Client: Which surface of the target does this nanobody cover?

Consultant: The target is thioredoxin from Deinococcus, and the binder covers a patch of loops and neighboring helices at its redox-active site. All structures and binding outcomes here are computed, not measured.

Client: These are the sequences, each numbered sequentially rather than by an antibody scheme.

Target: MNMHRLNDITFAAGVAEGYTLVDFWAPWCAPCRLIGPVLEELAREYQGRISVAKLNVDESAATALRYRAMSLPTLILFKDGEPVRTTVGAQPKRNLKAMLDSELAQDAD

Starting binder: QVQLVESGGGLVQPGRSLRLSCAASGYPVALFVMAWYRQAPGKQRELVASIFFSGSTNYADSVKGRFTISRDNGKNTVYLQMNSLKPEDTAVYYCNVLGSDYWGQGTQVTVSS

Here is the predicted structure of the unmutated complex.
Amino acid sequence: MNMHRLNDITFAAGVAEGYTLVDFWAPWCAPCRLIGPVLEELAREYQGRISVAKLNVDESAATALRYRAMSLPTLILFKDGEPVRTTVGAQPKRNLKAMLDSELAQDAD
Amino acid sequence: QVQLVESGGGLVQPGRSLRLSCAASGYPVALFVMAWYRQAPGKQRELVASIFFSGSTNYADSVKGRFTISRDNGKNTVYLQMNSLKPEDTAVYYCNVLGSDYWGQGTQVTVSS
Repeated sequence: MNMHRLNDITFAAGVAEGYTLVDFWAPWCAPCRLIGPVLEELAREYQGRISVAKLNVDESAATALRYRAMSLPTLILFKDGEPVRTTVGAQPKRNLKAMLDSELAQDAD
Repeated sequence: QVQLVESGGGLVQPGRSLRLSCAASGYPVALFVMAWYRQAPGKQRELVASIFFSGSTNYADSVKGRFTISRDNGKNTVYLQMNSLKPEDTAVYYCNVLGSDYWGQGTQVTVSS
């Protein structure tokens, strides 16, 4: 299983424990589609350490508004239900890995 | 990295119309929740209208039925059509991503006899 699909109903439980990287996206968003495969790679590489999920903003506007995902794509890293890192726009895989590794290293300290 | 430039303001008589433009560059405007704000002298900046990714719109009560926000993705531009203008609509108007902290110069709208 590569990525979980979250919505307004399932979101709180879906990010409640551990690290979850959530992709706020839409099917018609071309940059969102470009990063999809990168996120699937990250889901495999960080299995057991970081969960990767996605939320379609057309279907779940309330969560997008709540966490201020006001541009697409937006990635938010949650730790135990709280947002801890945000990136906007399509980012290279190396930038996303650097962000994830930095947060994991801080947690180990 | 997205640049937003407002234009179309001016001096108009009450009851007339203006269309404001917000030209975006550097990123597709459809990928933002876009909003128009206004700030009259001595007042707080207020949200006037917003347009969500789906095209759904929202308006302040003071402008409902008179103002229309729209988006032209081909021109990468957001518009505010302002009809039946009143003196209390006098303000500097700003476009922005909803909830953003940074602000441009805006465009002045003055409604006066």

The starting design is the first incumbent, the best so far, on which each mutant is built and judged. Binder F53, in CDR2, rests against target W28, V57, M70, S71 and L72. Tell me what F53L does to affinity.

Consultant: It lowers predicted affinity sharply, leaving no reliable binding pose. Leucine is hydrophobic too, but probably cannot span those residues as a broad, flat ring does.

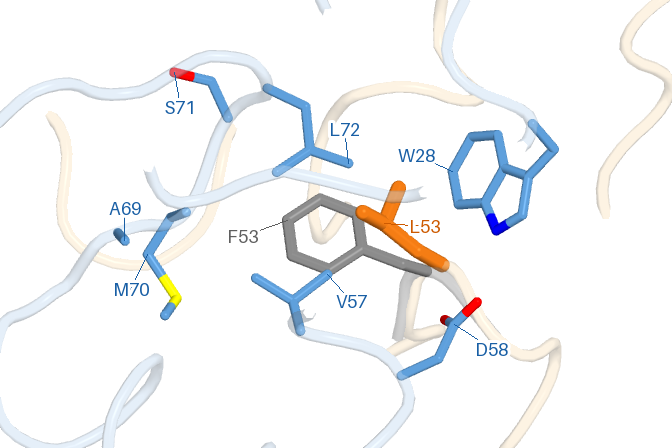
F53L overlaid on the incumbent's pose near W28, V57, M70 and L72, with the old side chain gray, the new one orange and target residues blue. These views use one predicted model apiece and draw its polar contacts as dashes; a bond that most other predictions lack is treated as absent in the text.

Client: Binder L31, in CDR1, contacts target W28, C29, P31 and L72, and shares a backbone hydrogen bond with L72. I only have budget for mutants that improve binding. Does L31I qualify?

Consultant: It doesn't; predicted binding falls steeply, and the placement becomes uncertain. Isoleucine branches closer to the backbone, which may spoil both the fit and that hydrogen bond.

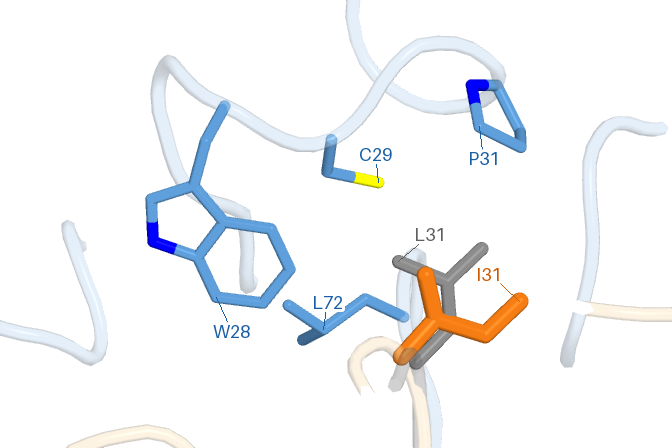
L31I beside target W28, C29, P31 and L72.

Client: Binder V33, in CDR1, touches target M70, and their backbones hydrogen-bond. What's the verdict on V33T?

Consultant: Unfavorable: much weaker predicted binding, with no dependable pose. Threonine keeps valine's shape but swaps a methyl for a hydroxyl, likely a poor partner for greasy methionine.

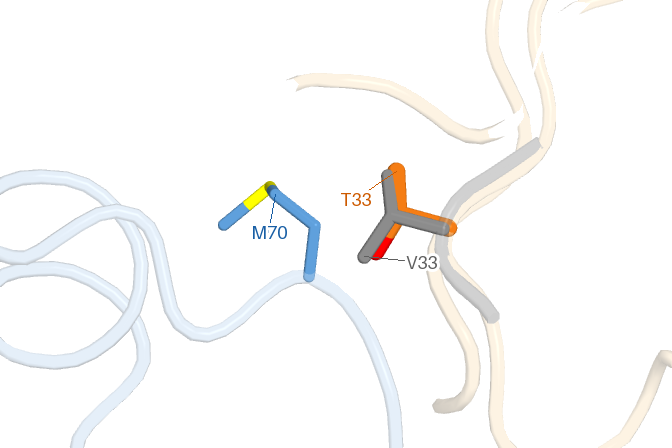
V33T overlaid on the incumbent's pose near target M70.

Client: Between those two, binder F32 leans on target S71. Is binding worse or better with F32P?

Consultant: Far worse in the prediction, which finds no convincing complex. Proline restricts the backbone and may distort the stretch whose flanking residues hydrogen-bond to the target.

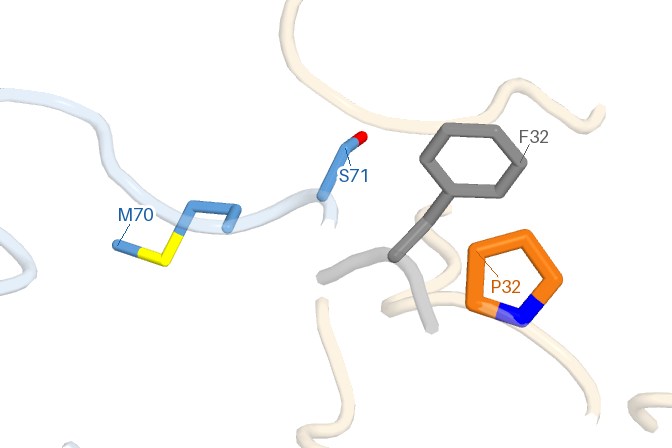
F32P beside target M70 and S71.

Client: Binder S54, in CDR2, grazes target D58, and G99, in CDR3, grazes target R68. Rank S54Y/G99E against the incumbent.

Consultant: The incumbent is predicted to bind far more strongly, and the mutant has no settled pose. Tyrosine may crowd the edge, or glutamate may fit poorly despite the nearby positive charge; the two cannot be separated.

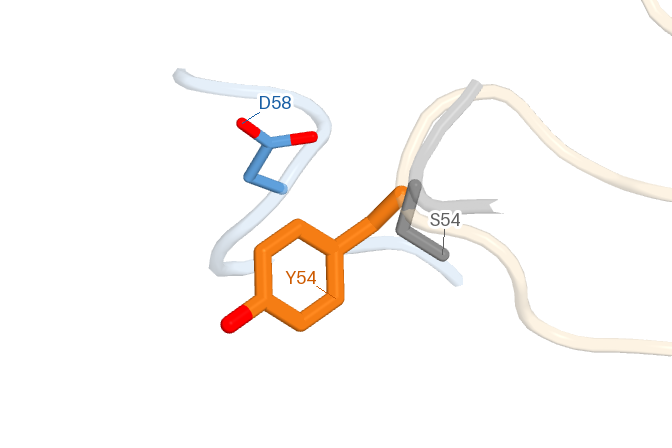
S54Y beside target D58.

Client: Take that same glycine by target R68. Up, down or flat: binding after G99L?

Consultant: Up, as modelled, so this becomes the incumbent. L99 lies against R68 and makes a hydrogen bond to it through the backbone, although binder F52 loses its contact with target L65. Arginine's long hydrocarbon stem plausibly gives leucine a surface that glycine could not use.

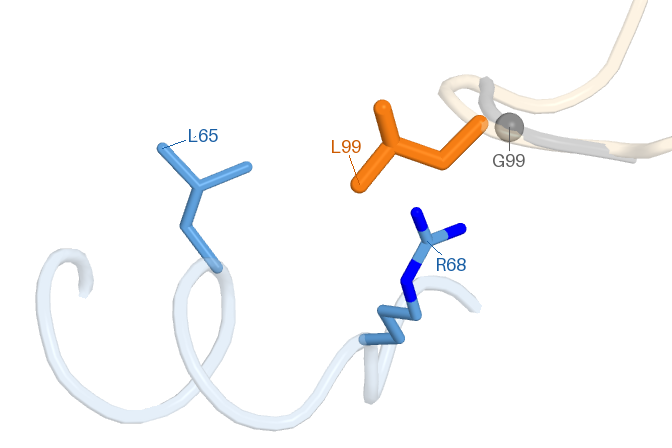
G99L beside target L65 and R68.

Client: Binder Y27, in CDR1, hydrogen-bonds to the backbone of target L72, while L31 sits against W28, C29, P31 and L72. Tell me what Y27L/L31I does to affinity.

Consultant: Predicted affinity drops heavily, with no credible pose. Leucine's side chain cannot make tyrosine's hydrogen bond, but L31I was damaging alone, so the cost of Y27L is unknown.

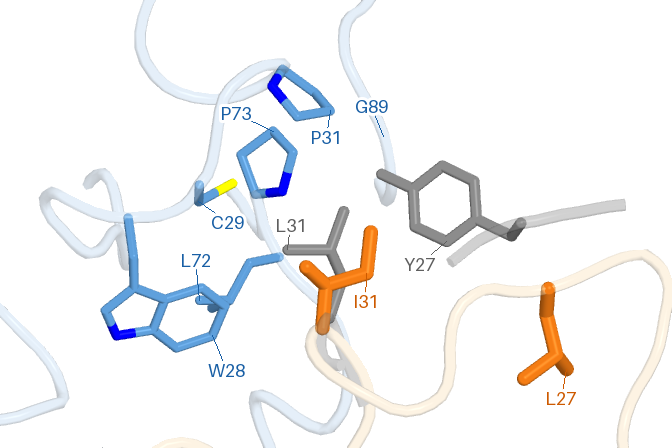
Y27L/L31I near target W28, C29, P31 and L72.

Client: Back to binder F53, amid target W28, V57 and M70 to L72. Does F53I earn a place in my budget?

Consultant: It doesn't; computed binding goes far down, and the docking is unreliable. A second aliphatic replacement suggests that hydrophobicity alone cannot substitute for the ring's shape.

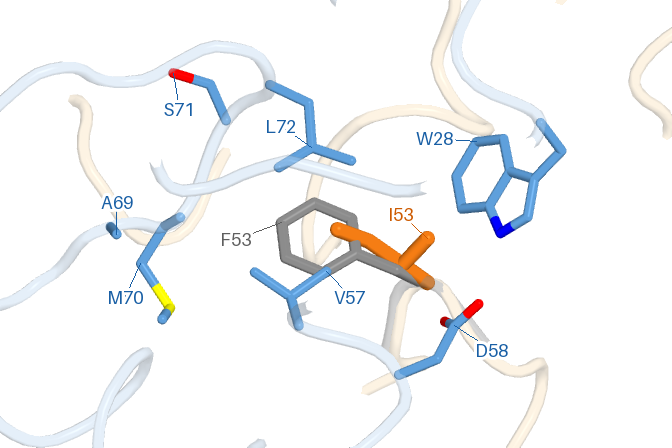
F53I overlaid on the incumbent's pose near target W28, V57, M70 and L72.

Client: Binder Y27 bonds to the target's L72 backbone, and L98, in CDR3, touches M70. What's the verdict on Y27H/L98I?

Consultant: Unfavorable: far weaker predicted binding and no trustworthy pose. Histidine may be too short to reach the backbone, or isoleucine may sit badly against M70. Either could be responsible.

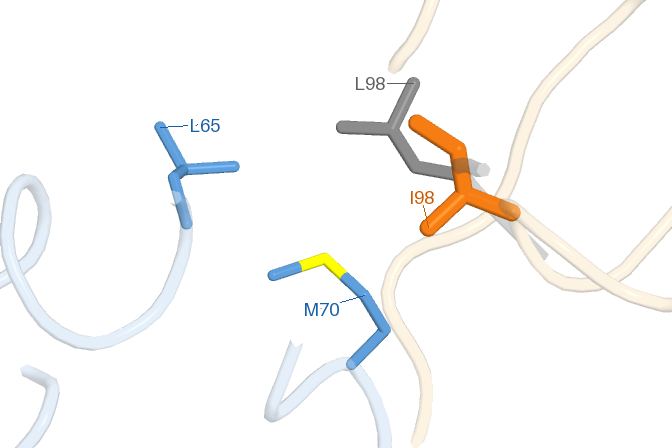
L98I beside target L65 and M70.

Client: Binder F32 rests on target S71, and S54 just brushes D58. Is binding worse or better with F32M/S54N?

Consultant: Better, by prediction, and both changes join G99L in the incumbent. M32 only skims M70 and S71, while N54 still just brushes D58. These contacts don't explain the gain or show which change supplies it, but position 32 evidently can do without a ring.

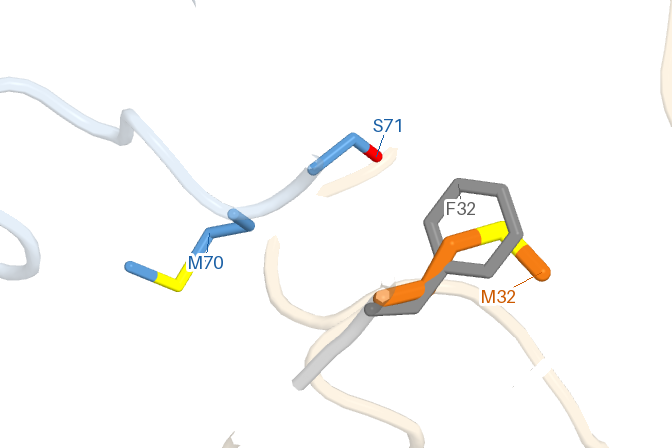
F32M beside target M70 and S71.

Client: Binder N58, in CDR2, has no persistent contact with the target. Rank N58D against the incumbent.

Consultant: They look about equivalent in the prediction, so the incumbent stays. The aspartate makes no lasting contact either, and its charge is probably too remote to matter.

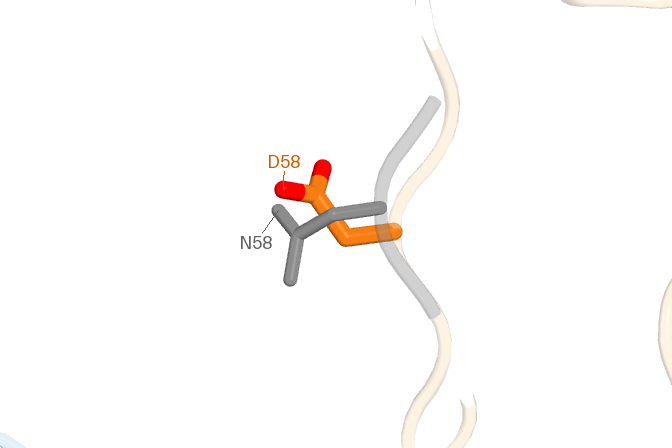
N58D, with no target residue close enough to draw.

Client: Binder V33 meets target M70, and F53 spans W28, V57 and M70 to L72. Up, down or flat after V33Y/F53H?

Consultant: Far down in the model, with no well-defined pose. Tyrosine may be too bulky for valine's place, and histidine is smaller and more polar than phenylalanine. Neither is isolated here.

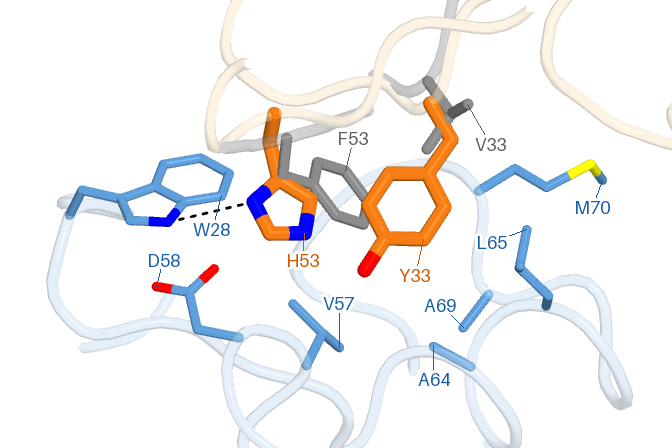
V33Y/F53H near target W28, V57, L65 and M70.

Client: Binder F53 and L98 both touch target M70, with F53 also reaching W28, V57, S71 and L72. Tell me what F53M/L98W does to affinity.

Consultant: It greatly lowers predicted affinity, and the binder's position is left in doubt. Flexible methionine may fill the ring's space poorly, while tryptophan could overcrowd M70.

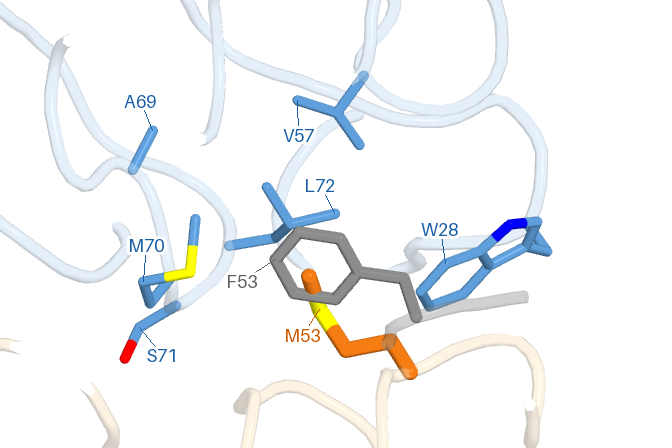
F53M beside target W28, V57, M70 and L72.

Client: Binder V97, in CDR3, also touches target M70, as F53 does. Does F53L/V97L qualify for my budget?

Consultant: It doesn't; expected binding is much weaker, without a reliable pose. F53L was already harmful alone, so this says little about V97L beyond its offering no rescue.

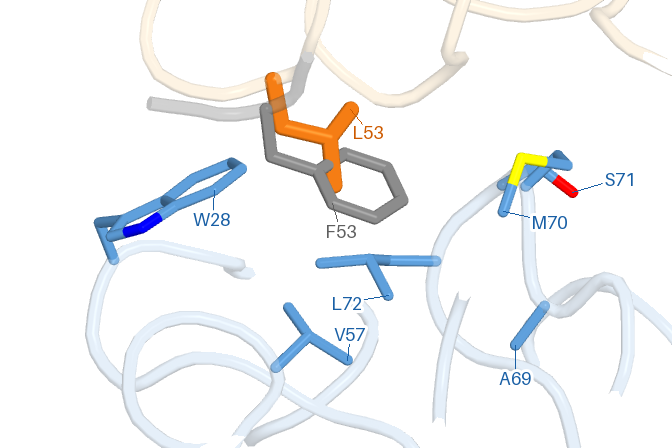
F53L, from the double mutant, beside target W28, V57, M70 and L72.

Client: In this incumbent, binder F53 keeps its original contacts from W28 to L72. What's the verdict on F53L alone now?

Consultant: Unfavorable: again far weaker predicted binding and no secure placement. The gains made elsewhere apparently cannot compensate for losing the ring.

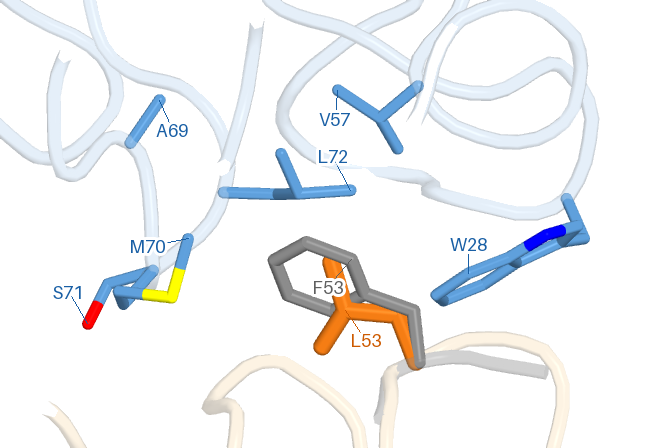
F53L beside target W28, V57, M70, S71 and L72.

Client: Binder M32 skims target M70 and S71, and F52, in CDR2, rests on A61. Is binding worse or better with M32Q/F52Y?

Consultant: Better, as computed, and the incumbent takes both. Q32 presses against S71 and hydrogen-bonds to it. Y52 keeps A61, adds contact with V57 and hydrogen-bonds to the V57 backbone. Each change seems to supply a polar group where the target has a partner waiting, though their shares of the gain are unknown.

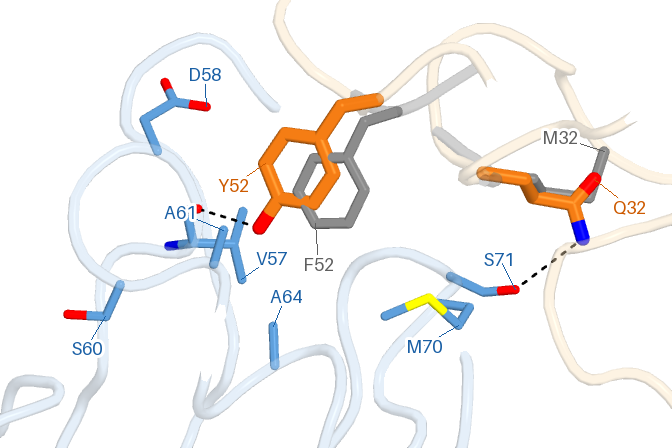
M32Q/F52Y near target V57, A61, M70 and S71.

Client: Binder F53 still lies among target W28, V57, M70, S71 and L72. Rank F53R against the incumbent.

Consultant: The incumbent is predicted to be far stronger, and the mutant finds no convincing pose. Arginine probably loses the ring's fit while pushing a charge into mostly nonpolar surroundings.

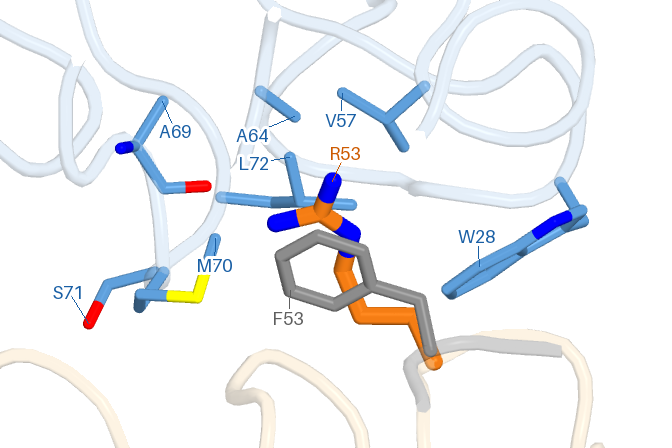
F53R overlaid on the incumbent's pose near target W28, V57, M70 and L72.

Client: Binder F53 has those same neighbors, and L99 touches and hydrogen-bonds to target R68. Up, down or flat after F53M/L99F?

Consultant: Far down, by prediction. M53 holds only W28 and L72. F99 contacts L65, R68 and M70 but lacks the hydrogen bond. Binder L31 also loses its packing against L72, and Y52 loses both its contact and its bond with V57. The interface seems to loosen broadly, which fits the other F53 replacements, though L99F may contribute.

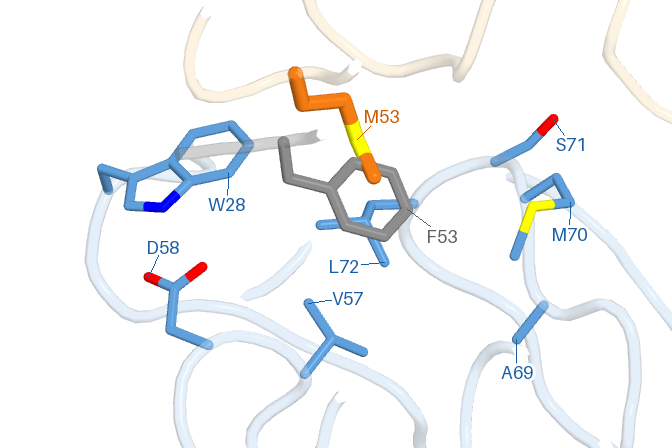
F53M beside target W28, V57, M70 and L72.

Client: Which design comes out best overall?

Consultant: The one carrying F32Q/F52Y/S54N/G99L. It is predicted to bind far better than the start, with a confidently modelled interface.

Its sequence is: QVQLVESGGGLVQPGRSLRLSCAASGYPVALQVMAWYRQAPGKQRELVASIYFNGSTNYADSVKGRFTISRDNGKNTVYLQMNSLKPEDTAVYYCNVLLSDYWGQGTQVTVSS

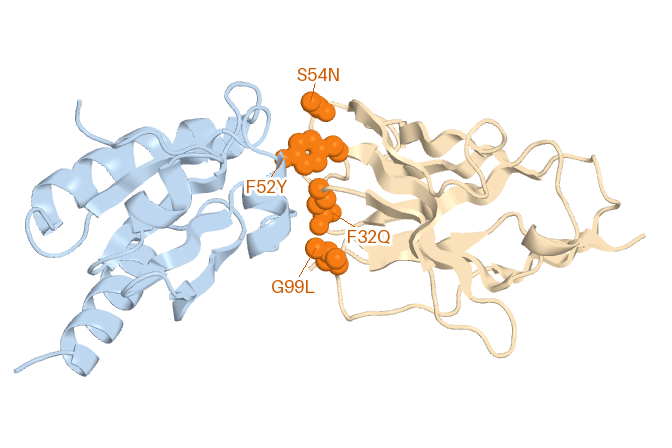
The final complex, with the target pale blue, the binder pale orange and the side chains that differ from the start as orange spheres.

Client: So what does this target want from a binder?

Consultant: The predictions favor a closely fitted hydrophobic core. Keep phenylalanine at binder position 53, across target W28, V57 and M70 to L72. Keep leucine at 31 and valine at 33, whose backbones bond to target L72 and M70. Y27, bonding to the L72 backbone, and V97 and L98, against M70, are sensible to retain, though none was changed alone.

The predicted gains lie around that core: leucine at 99 against target R68, and, as a pair, glutamine at 32 and tyrosine at 52, hydrogen-bonding to S71 and the V57 backbone. Asparagine at 54 comes along without a demonstrated role, and position 58 appears indifferent to aspartate.

The predictions argue against aliphatic or charged replacements at 53, proline at 32, and even seemingly conservative swaps such as L31I and V33T.